A binder for this site has to cover a helical surface on which aromatic and aliphatic side chains lie among charged and amide groups. Burying the nonpolar ones is generally favorable, but any polar group covered along the way loses its water and needs a new partner. The target was MarR, the multiple antibiotic resistance protein of Enterobacterales, and the binder was a 69-residue minibinder that met it mainly through helices 1 and 3.

Target sequence: MGDKTNVTETDFVDRLIQEWLDTVPTLDLSGLPVIARIVRMSHYISQFVDANFARYNLTIGEFEVLAALARNPDRQLSPKDLQEKILISSGGLSNRINRLENKKYIVRMPDPSDRRGVIVKITPAGRKLTLETVETHVAIEKALIQGLGAEDQDQLAELLKKLILSQKSQLNEKTKSA

Starting binder: QKKLTPKQSLPLFIEAFQKIFSIFFKNGFTSNLSPEEKKEVEELLKSLNPKDRKDMEKLIKIMLQMGKQ

Predicted structure:
Amino acid sequence: MGDKTNVTETDFVDRLIQEWLDTVPTLDLSGLPVIARIVRMSHYISQFVDANFARYNLTIGEFEVLAALARNPDRQLSPKDLQEKILISSGGLSNRINRLENKKYIVRMPDPSDRRGVIVKITPAGRKLTLETVETHVAIEKALIQGLGAEDQDQLAELLKKLILSQKSQLNEKTKSA
Amino acid sequence: QKKLTPKQSLPLFIEAFQKIFSIFFKNGFTSNLSPEEKKEVEELLKSLNPKDRKDMEKLIKIMLQMGKQ
């Protein structure tokens, strides 16, 4: 496999594993090689992504709301539908909507299908900002994975998808039991 | 001198980021750059407006922190 011939160096996680095994030799660390590396990469990703969104006076949570609206054909969604389209689970969707409305990147309108509800719509200014922001965002993502060849990038994406789907399968079984 | 619009400055920022990131990536995210690489980074920074240059310098600091891991 190309992977084995290309990975000869130790990284921080390899050293972390060895230190724990030296300390507690019987410790079952079978999850650490995967989870610790996900956590480390998440930290690197967050630093670049947060610095980039700060350039636009946005948080990642605010960007997720704008991006979900900009991707939608009607450029509007209910808060409930917005919650389902956000990648990172978060409390505070109402606060994000409030801040974006104050910045005039979105507006609230009455929901024609729900007399008590509201619809959130992206403004032309919000859409322009979102499309501008997404270009720098994807440039950062591309740079962060450039150390992997395209085949390895695809394989990593597939494995992460498989891991995510396995969590949903367990959650669905738990809700059936409850 | 000339004030670039976001449409004009955005491609310059993206290009500079990609080139600078690649330079630091090739050097293990250390400041141990060749004289040619140092000049290239300096030239790329000078090509950016002052705000984008400050932002790029922050991104470079993040790159250097990765190398200390």
């Amino acid at each position: 496999m190309g992977d084995k011939t290309n990975v000869t160096e130790t990284d921080f996680v390899d050293r972390l594993i060895q230190e724990w095994l030296d300390t507690v030799p019987t410790l079952d660390l079978s999850g650490l090689p995967v989870i610790a590396r996900i956590v480390r990469m998440s930290h690197y990703i967050s630093q670049f992504v947060d610095a980039n969104f700060a350039r636009y006076n946005l948080t990642i949570g605010e960007f997720e709301v704008l991006a979900a609206l900009a991707r939608n054909p009607d450029r509007q969604l209910s808060p409930k539908d917005l919650q389902e389209k956000i990648l990172i689970s978060s409390g505070g969707l109402s606060n994000r909507i409030n801040r974006l409305e104050n910045k005039k990147y979105i507006v609230r309108m009455p929901d024609p299908s729900d007399r008590r509800g509201v619809i959130v719509k992206i403004t032309p200014a919000g859409r322009k900002l979102t499309l501008e922001t997404v270009e720098t965002h994807v440039a950062i993502e591309k740079a962060l994975i450039q150390g992997l060849g395209a085949e390895d990038q695809d394989q990593l994406a597939e494995l992460l998808k498989k891991l995510i789907l396995s969590q949903k399968s367990q959650l669905n079984e738990k809700t059936k039991s409850a | 001198q000339k004030k670039l619009t976001p449409k004009q400055s955005l491609p310059l920022f993206i290009e500079a980021f990609q080139k600078i990131f690649s330079i630091f990536f090739k050097n293990g995210f250390t400041s141990n750059l060749s004289p040619e690489e140092k000049k290239e980074v300096e030239e790329l920074l000078k090509s950016l407006n002052p705000k984008d240059r400050k932002d790029m310098e922050k991104l470079i600091k993040i790159m250097l922190q990765m190398g200390k891991q």

All structures and binding effects here came from computation, and experiments might tell a different story. Each mutant was built on the incumbent, the best design up to that point, and compared with it. Changes are always in the binder.

The first mutant was F17->M/K51->A. F17 had rested against the target's F48, I140 and A143, while K51 hydrogen-bonded to the backbone of target R55. The pair was predicted to weaken binding greatly, and no reliable bound structure emerged. Methionine may have filled the nonpolar patch less well than a rigid ring, and alanine has no side-chain donor, but the two effects could not be separated.

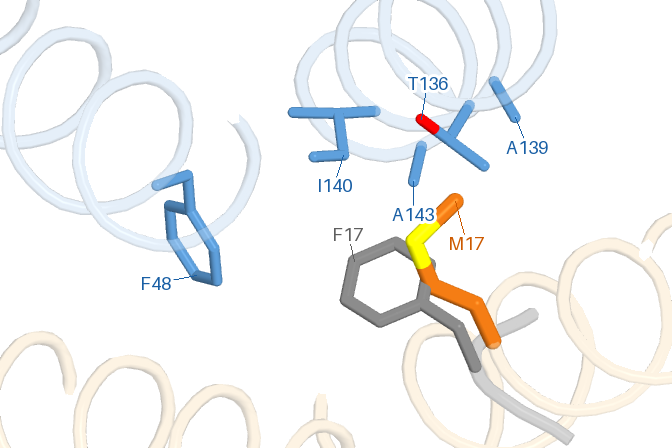
F17->M beside target F48, I140 and A143, with the old side chain in gray, the new one in orange and target residues in blue. Each close-up shows one of several predicted models, with close polar atoms joined by dashes; the text goes by what most predictions agree on, which may be fewer bonds.

In S22->T/D55->G, the serine had only grazed target Q146, whereas binder D55 lay against target R55 and formed a salt bridge with it. Predicted binding was sharply reduced, and the binder could not be placed with confidence. The glycine was the likelier cause, since it removed a charge partner and tends to loosen a helix.

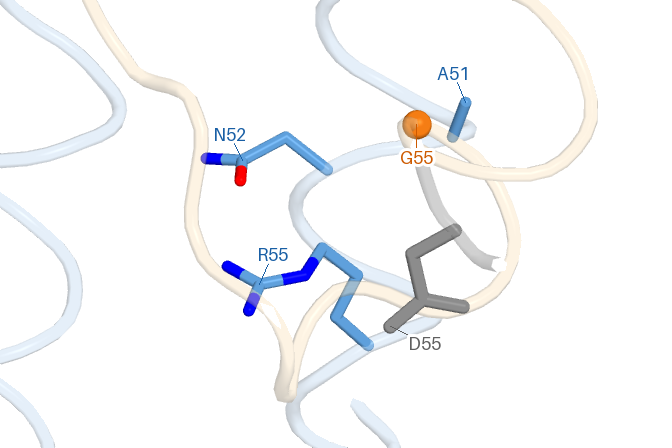
D55->G, laid onto the incumbent's pose, near target A51, N52 and R55.

F13->E/F21->N/D52->Y altered three interface residues. F13 had leaned on target R55, D52 had paired with that arginine's charge, and F21 had contacted the target's F48, A143, L144 and Q146. This was a far poorer predicted binder, with no dependable pose. Making two aromatic residues polar while deleting a salt bridge offered several plausible ways to lose the interface.

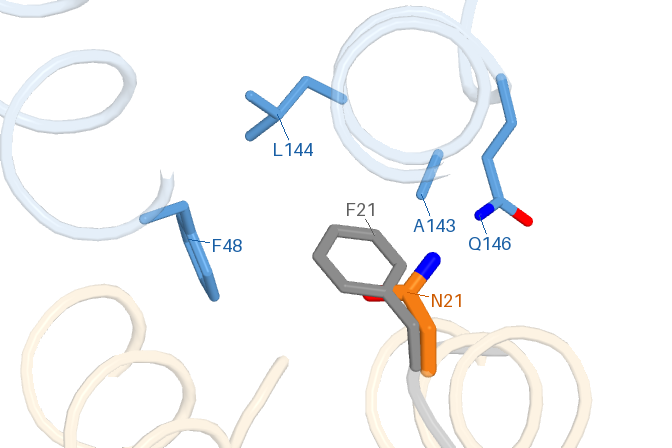
F21->N, superimposed on the incumbent's pose, with target F48, A143, L144 and Q146.

Next came P6->Q/L10->E/F21->Y. P6 had just reached target E132, L10 had lain across E132 and E135, and F21 occupied the patch around target F48 and L144. Predicted binding was essentially unchanged, so the starting design remained the incumbent.

Y21 kept all the phenylalanine's partners, and Q6 brushed target Y56. E10 exchanged the two glutamates for a salt bridge with target R55 and a hydrogen bond to Y56, while binder Q18 lost its hydrogen bond to the backbone of target A139. Gains and losses may have cancelled.

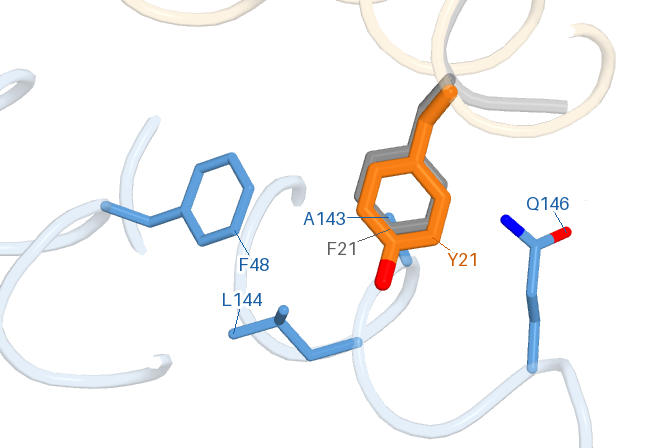
F21->Y among target F48, A143, L144 and Q146.

F13->A/D52->P replaced two partners of target R55, the ring that lay against it and one of the carboxylates that paired with it. The predicted effect was strongly negative, and no trustworthy complex was obtained. Besides leaving the arginine with less support, the mutant put a proline into helix 3, which could have disturbed the binder's own structure.

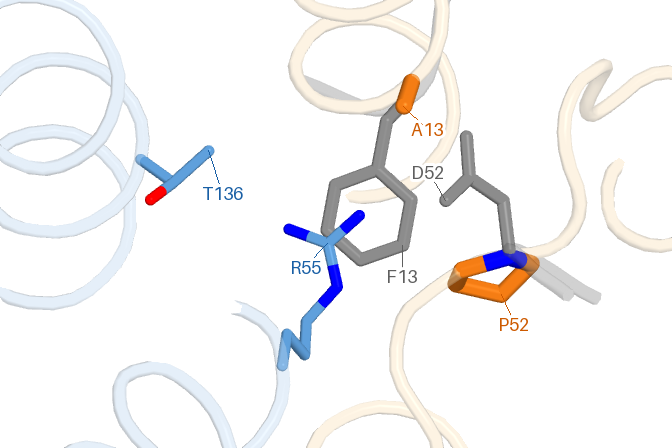
F13->A/D52->P, overlaid on the incumbent's pose, with target R55 and T136.

In F25->M/L59->F, the old phenylalanine had covered target Q146 and G147, and the leucine had touched only target F48. The mutant was predicted to strengthen binding and became the incumbent, carrying both changes forward.

M25 retained the same partners, although binder F21 lost contact with Q146. F59 now reached the target's A51, N52, R55 and I140 as well as F48. The larger ring apparently filled space that leucine had left open, which made it the more likely source of the gain.

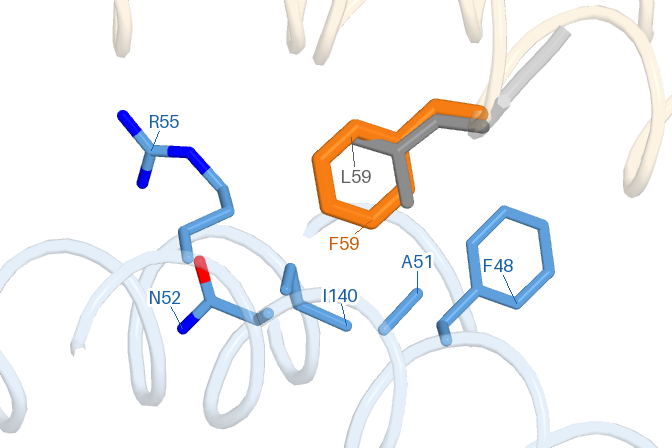
L59->F with target F48, A51, N52, R55 and I140.

P6->Q/F13->L changed a proline with only a glancing contact to target E132 and a ring that, in this incumbent, lay on target R55 and T136. Predicted binding was reduced. Q6 skimmed target K128 and E132, while L13 hardly reached R55 and no longer rested on T136. Since P6->Q had already appeared in a neutral mutant, suspicion fell on the leucine, which lacks a flat face to lay against arginine.

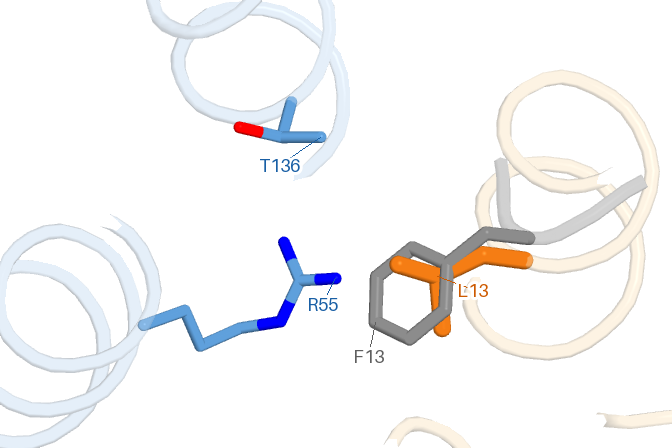
F13->L next to target R55 and T136.

D52->F/D55->S replaced both aspartates that formed salt bridges with target R55. It was predicted to destabilize the complex severely. The arginine still had company, as F52 lay against it and S55 hydrogen-bonded to it. Elsewhere, binder F59 lost touch with R55 and F17 gained contact with target A139. Neutral contacts seemed to be a poor substitute for charge pairing here.

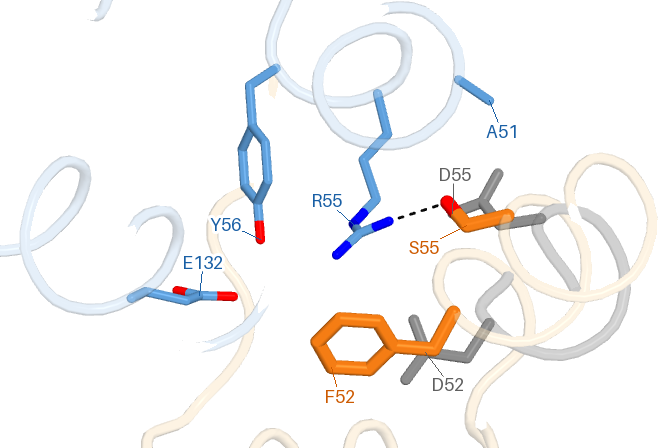
D52->F/D55->S with target A51, R55, Y56 and E132.

The mutant E15->K/M25->F/F59->Y combined a charge reversal at a residue with no steady target contact, a return to phenylalanine over target Q146 and G147, and a hydroxyl on the ring lying between target F48 and R55. It was a poorer predicted binder.

K15 made no lasting contact, and F25 had the methionine's partners. Y59 kept F48 and A51 and hydrogen-bonded to target N52, but gave up R55 and I140, while binder I14 lost target A139. Accommodating the hydroxyl may have shifted the ring, though the other changes could have contributed.

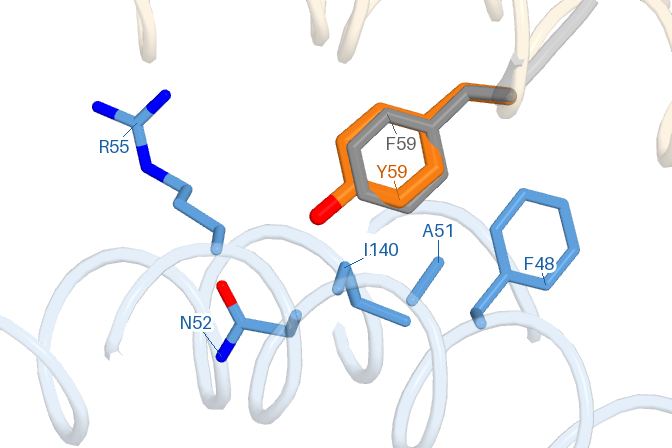
F59->Y with target F48, A51, N52, R55 and I140.

In M25->Q/N49->D/I62->L, the methionine had lain over target Q146 and G147, the loop asparagine had no regular target partner, and the isoleucine had touched target Q47 and F48. The predicted effect was positive, and this mutant took over as incumbent with all three changes.

Q25 hydrogen-bonded to Q146, and so did the unchanged binder S22. L62 kept the isoleucine's partners, and D49 stayed out of contact. An amide plausibly suited this polar edge, but leucine's greater helix preference may also have helped.

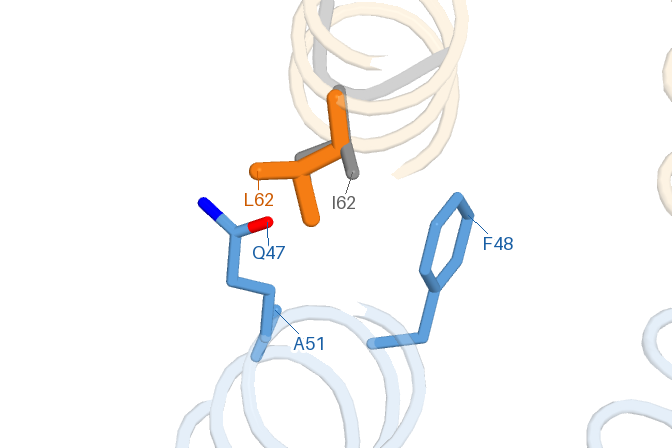
I62->L against target Q47, F48 and A51.

G28->A/E43->S involved a loop residue and a helix 2 residue, neither in steady contact with the target. Predicted binding stayed about the same, and the incumbent was kept. The replacements made no persistent contacts either, consistent with positions outside the interface.

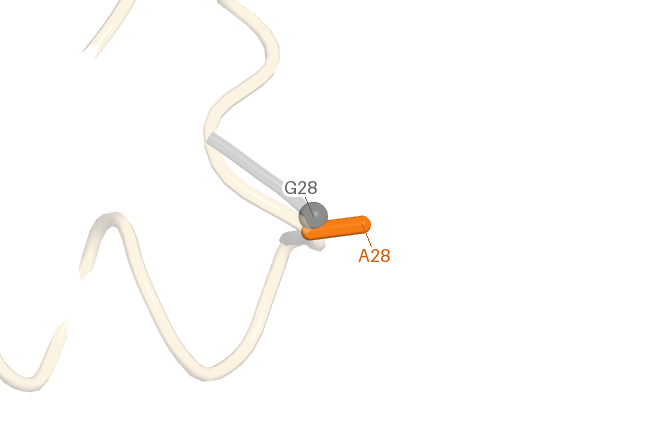
G28->A, with no target residue near enough to be drawn.

M63->I/M66->I exchanged two helix 3 methionines, both touching target F48 and the latter also Y44. The changes were predicted to weaken binding. The isoleucines reached the same residues, so the contacts did not explain the result. Possibly their shorter, beta-branched side chains fitted the aromatic rings less snugly.

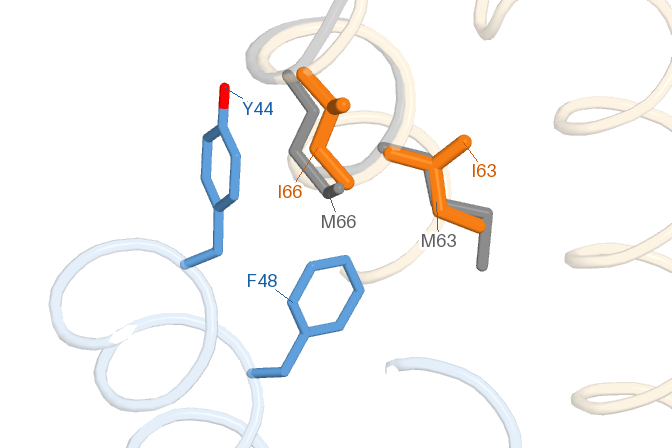
M63->I/M66->I beside target Y44 and F48.

In F13->Y/F17->H/Q65->W, F13 had rested on target R55, F17 on the target's F48, I140 and A143, and Q65 had made only slight contact with target Q47. Predicted binding was greatly reduced, with no credible placement of the binder. A polar imidazole on the nonpolar patch was a reasonable suspect, but the added hydroxyl and the bulky tryptophan could not be cleared.

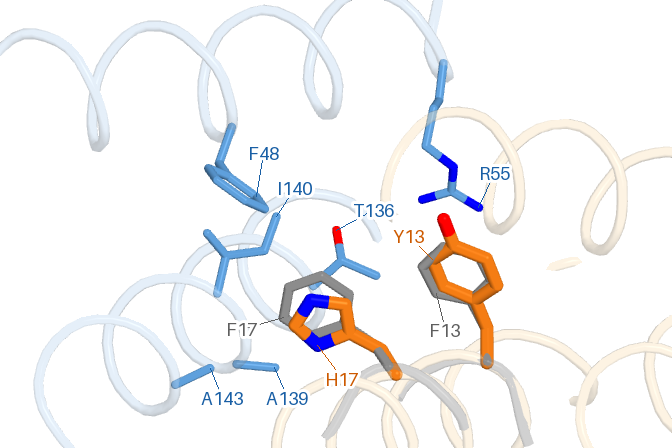
F13->Y/F17->H, laid onto the incumbent's pose, with target F48, R55, T136, A139, I140 and A143.

L10->K/D55->L replaced the leucine lying on target E132 and E135 and one of the aspartates paired with target R55. The predicted effect was negative.

K10 touched E135 and hydrogen-bonded to the backbone of target L131, but formed no salt bridge. L55 lay against the target's A51, N52 and R55. Binder F17 picked up target A139 and K58 picked up A51, yet F13 lost R55, and both F17 and F21 lost target F48. The missing charge pair and displaced rings probably outweighed the new contacts.

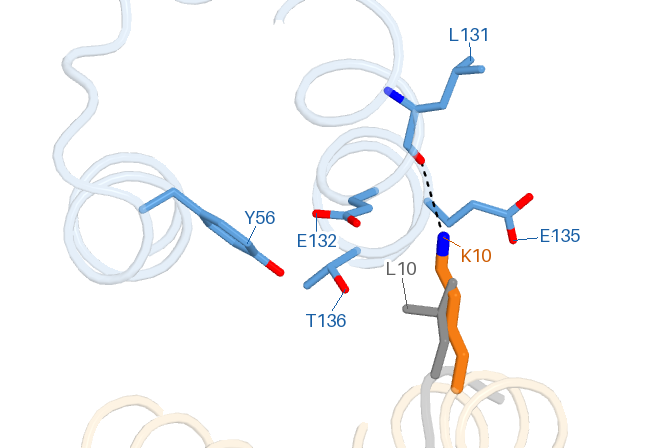
L10->K with target Y56, L131, E132, E135 and T136.

Q1->N/Q18->E changed the N-terminal residue, which had no steady partner, and a glutamine that by now only brushed target A139 and K142. Predicted binding was effectively unchanged, and neither change was kept. N1 remained free, and E18 grazed A139 without pairing with the nearby lysine.

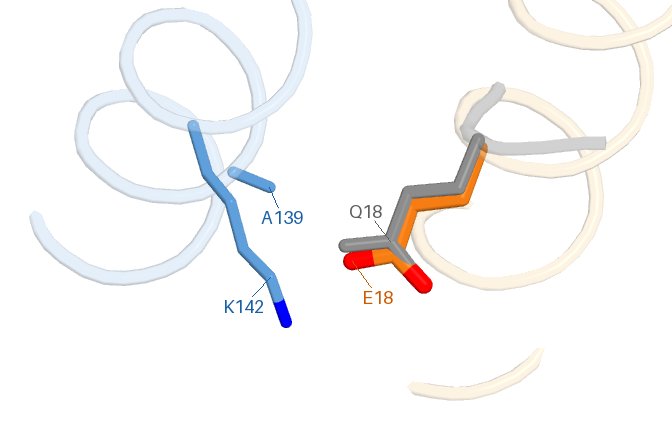
Q18->E near target A139 and K142.

Q18->F/F21->Y/D52->S took in that lightly engaged glutamine, the ring on target F48, A143 and L144, and an aspartate bridged to target R55. The result was a much poorer predicted binder.

F18 settled against the target's A139, K142 and A143, and Y21 kept the old ring's partners, but S52 scarcely reached R55. Because F21->Y had been tolerated in an earlier combination, the lost salt bridge was the leading explanation, although F18 could also have been unfavorable.

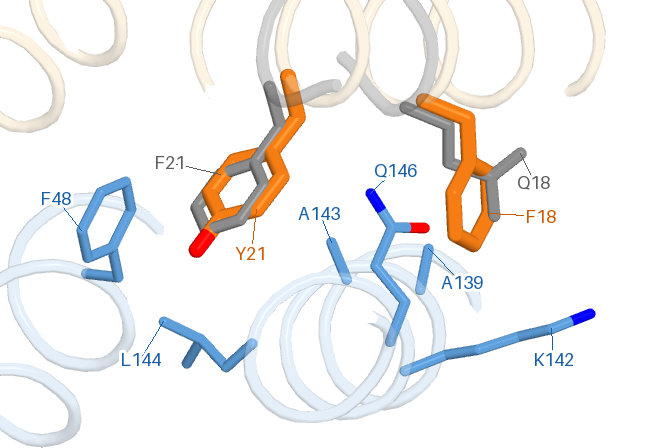
Q18->F/F21->Y with target F48, A139, K142, A143, L144 and Q146.

In L10->R/P11->A, the leucine had lain on target E132 and E135, and the proline had no steady target contact. The pair was predicted to stabilize the complex, and it became the incumbent.

R10 formed salt bridges with both glutamates and also touched target T136, while A11 made no lasting contact. Arginine's broad guanidinium group can span two carboxylates, which the lysine tried here had not done. Replacing the proline may also have steadied helix 1, so the gain could not be assigned to arginine alone.

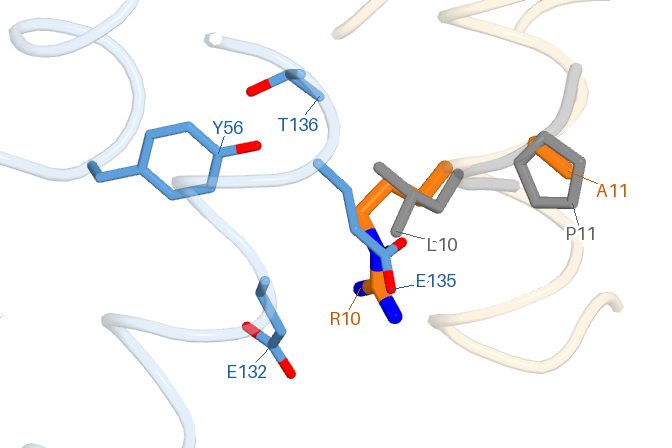
L10->R with target Y56, E132, E135 and T136.

S9->Q/Q18->E paired a serine lacking any regular target partner with the glutamine that skirted target A139 and K142. There was no appreciable change in predicted binding, and the incumbent stayed. Q9 made no steady contact, and E18 touched the same two residues only lightly, again without a salt bridge.

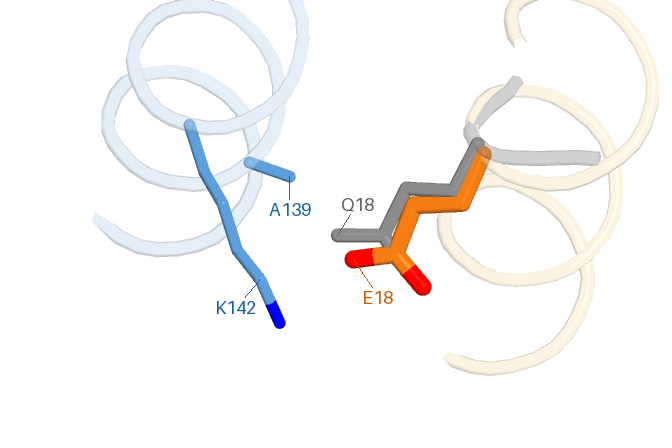
Q18->E alongside target A139 and K142.

The best design overall was therefore the one that gained R10 and A11. It carried L10->R/P11->A/F25->Q/N49->D/L59->F/I62->L relative to the start and was a far better predicted binder, with a confidently modelled interface.

Final binder: QKKLTPKQSRALFIEAFQKIFSIFQKNGFTSNLSPEEKKEVEELLKSLDPKDRKDMEKFIKLMLQMGKQ

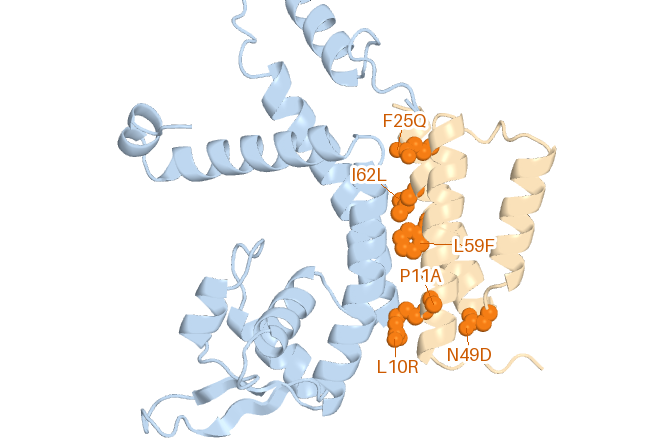
The final complex, with the target in pale blue, the binder in pale orange and side chains that differ from the start as orange spheres.

For this target, the predictions favored a nonpolar center built around the target's F48, I140, A143 and L144. Binder F17, F21 and F59 supplied the rings, L62, M63 and M66 continued the cover along target F48 and Y44, and I14 lay over target T136 and A139. Tyrosine was tolerated at binder position 21 in one combination. Mutants with methionine or histidine at 17, asparagine at 21, tyrosine at 59, or isoleucine at both 63 and 66 were poorer predicted binders.

Around that center, the predictions favored matching the target's polar groups. Target R55 was best served by binder D52 and D55 together with the ring of F13, and every mutant that replaced one of these had reduced predicted binding, even when it made new contacts. Target E132 and E135 were suited by arginine at binder position 10, and target Q146 by hydrogen bonds from S22 and Q25. Since every mutant combined changes, these preferences remained inferences. The clearest things to avoid were trading away the aspartates at target R55 and shrinking the central rings or replacing them with small polar side chains.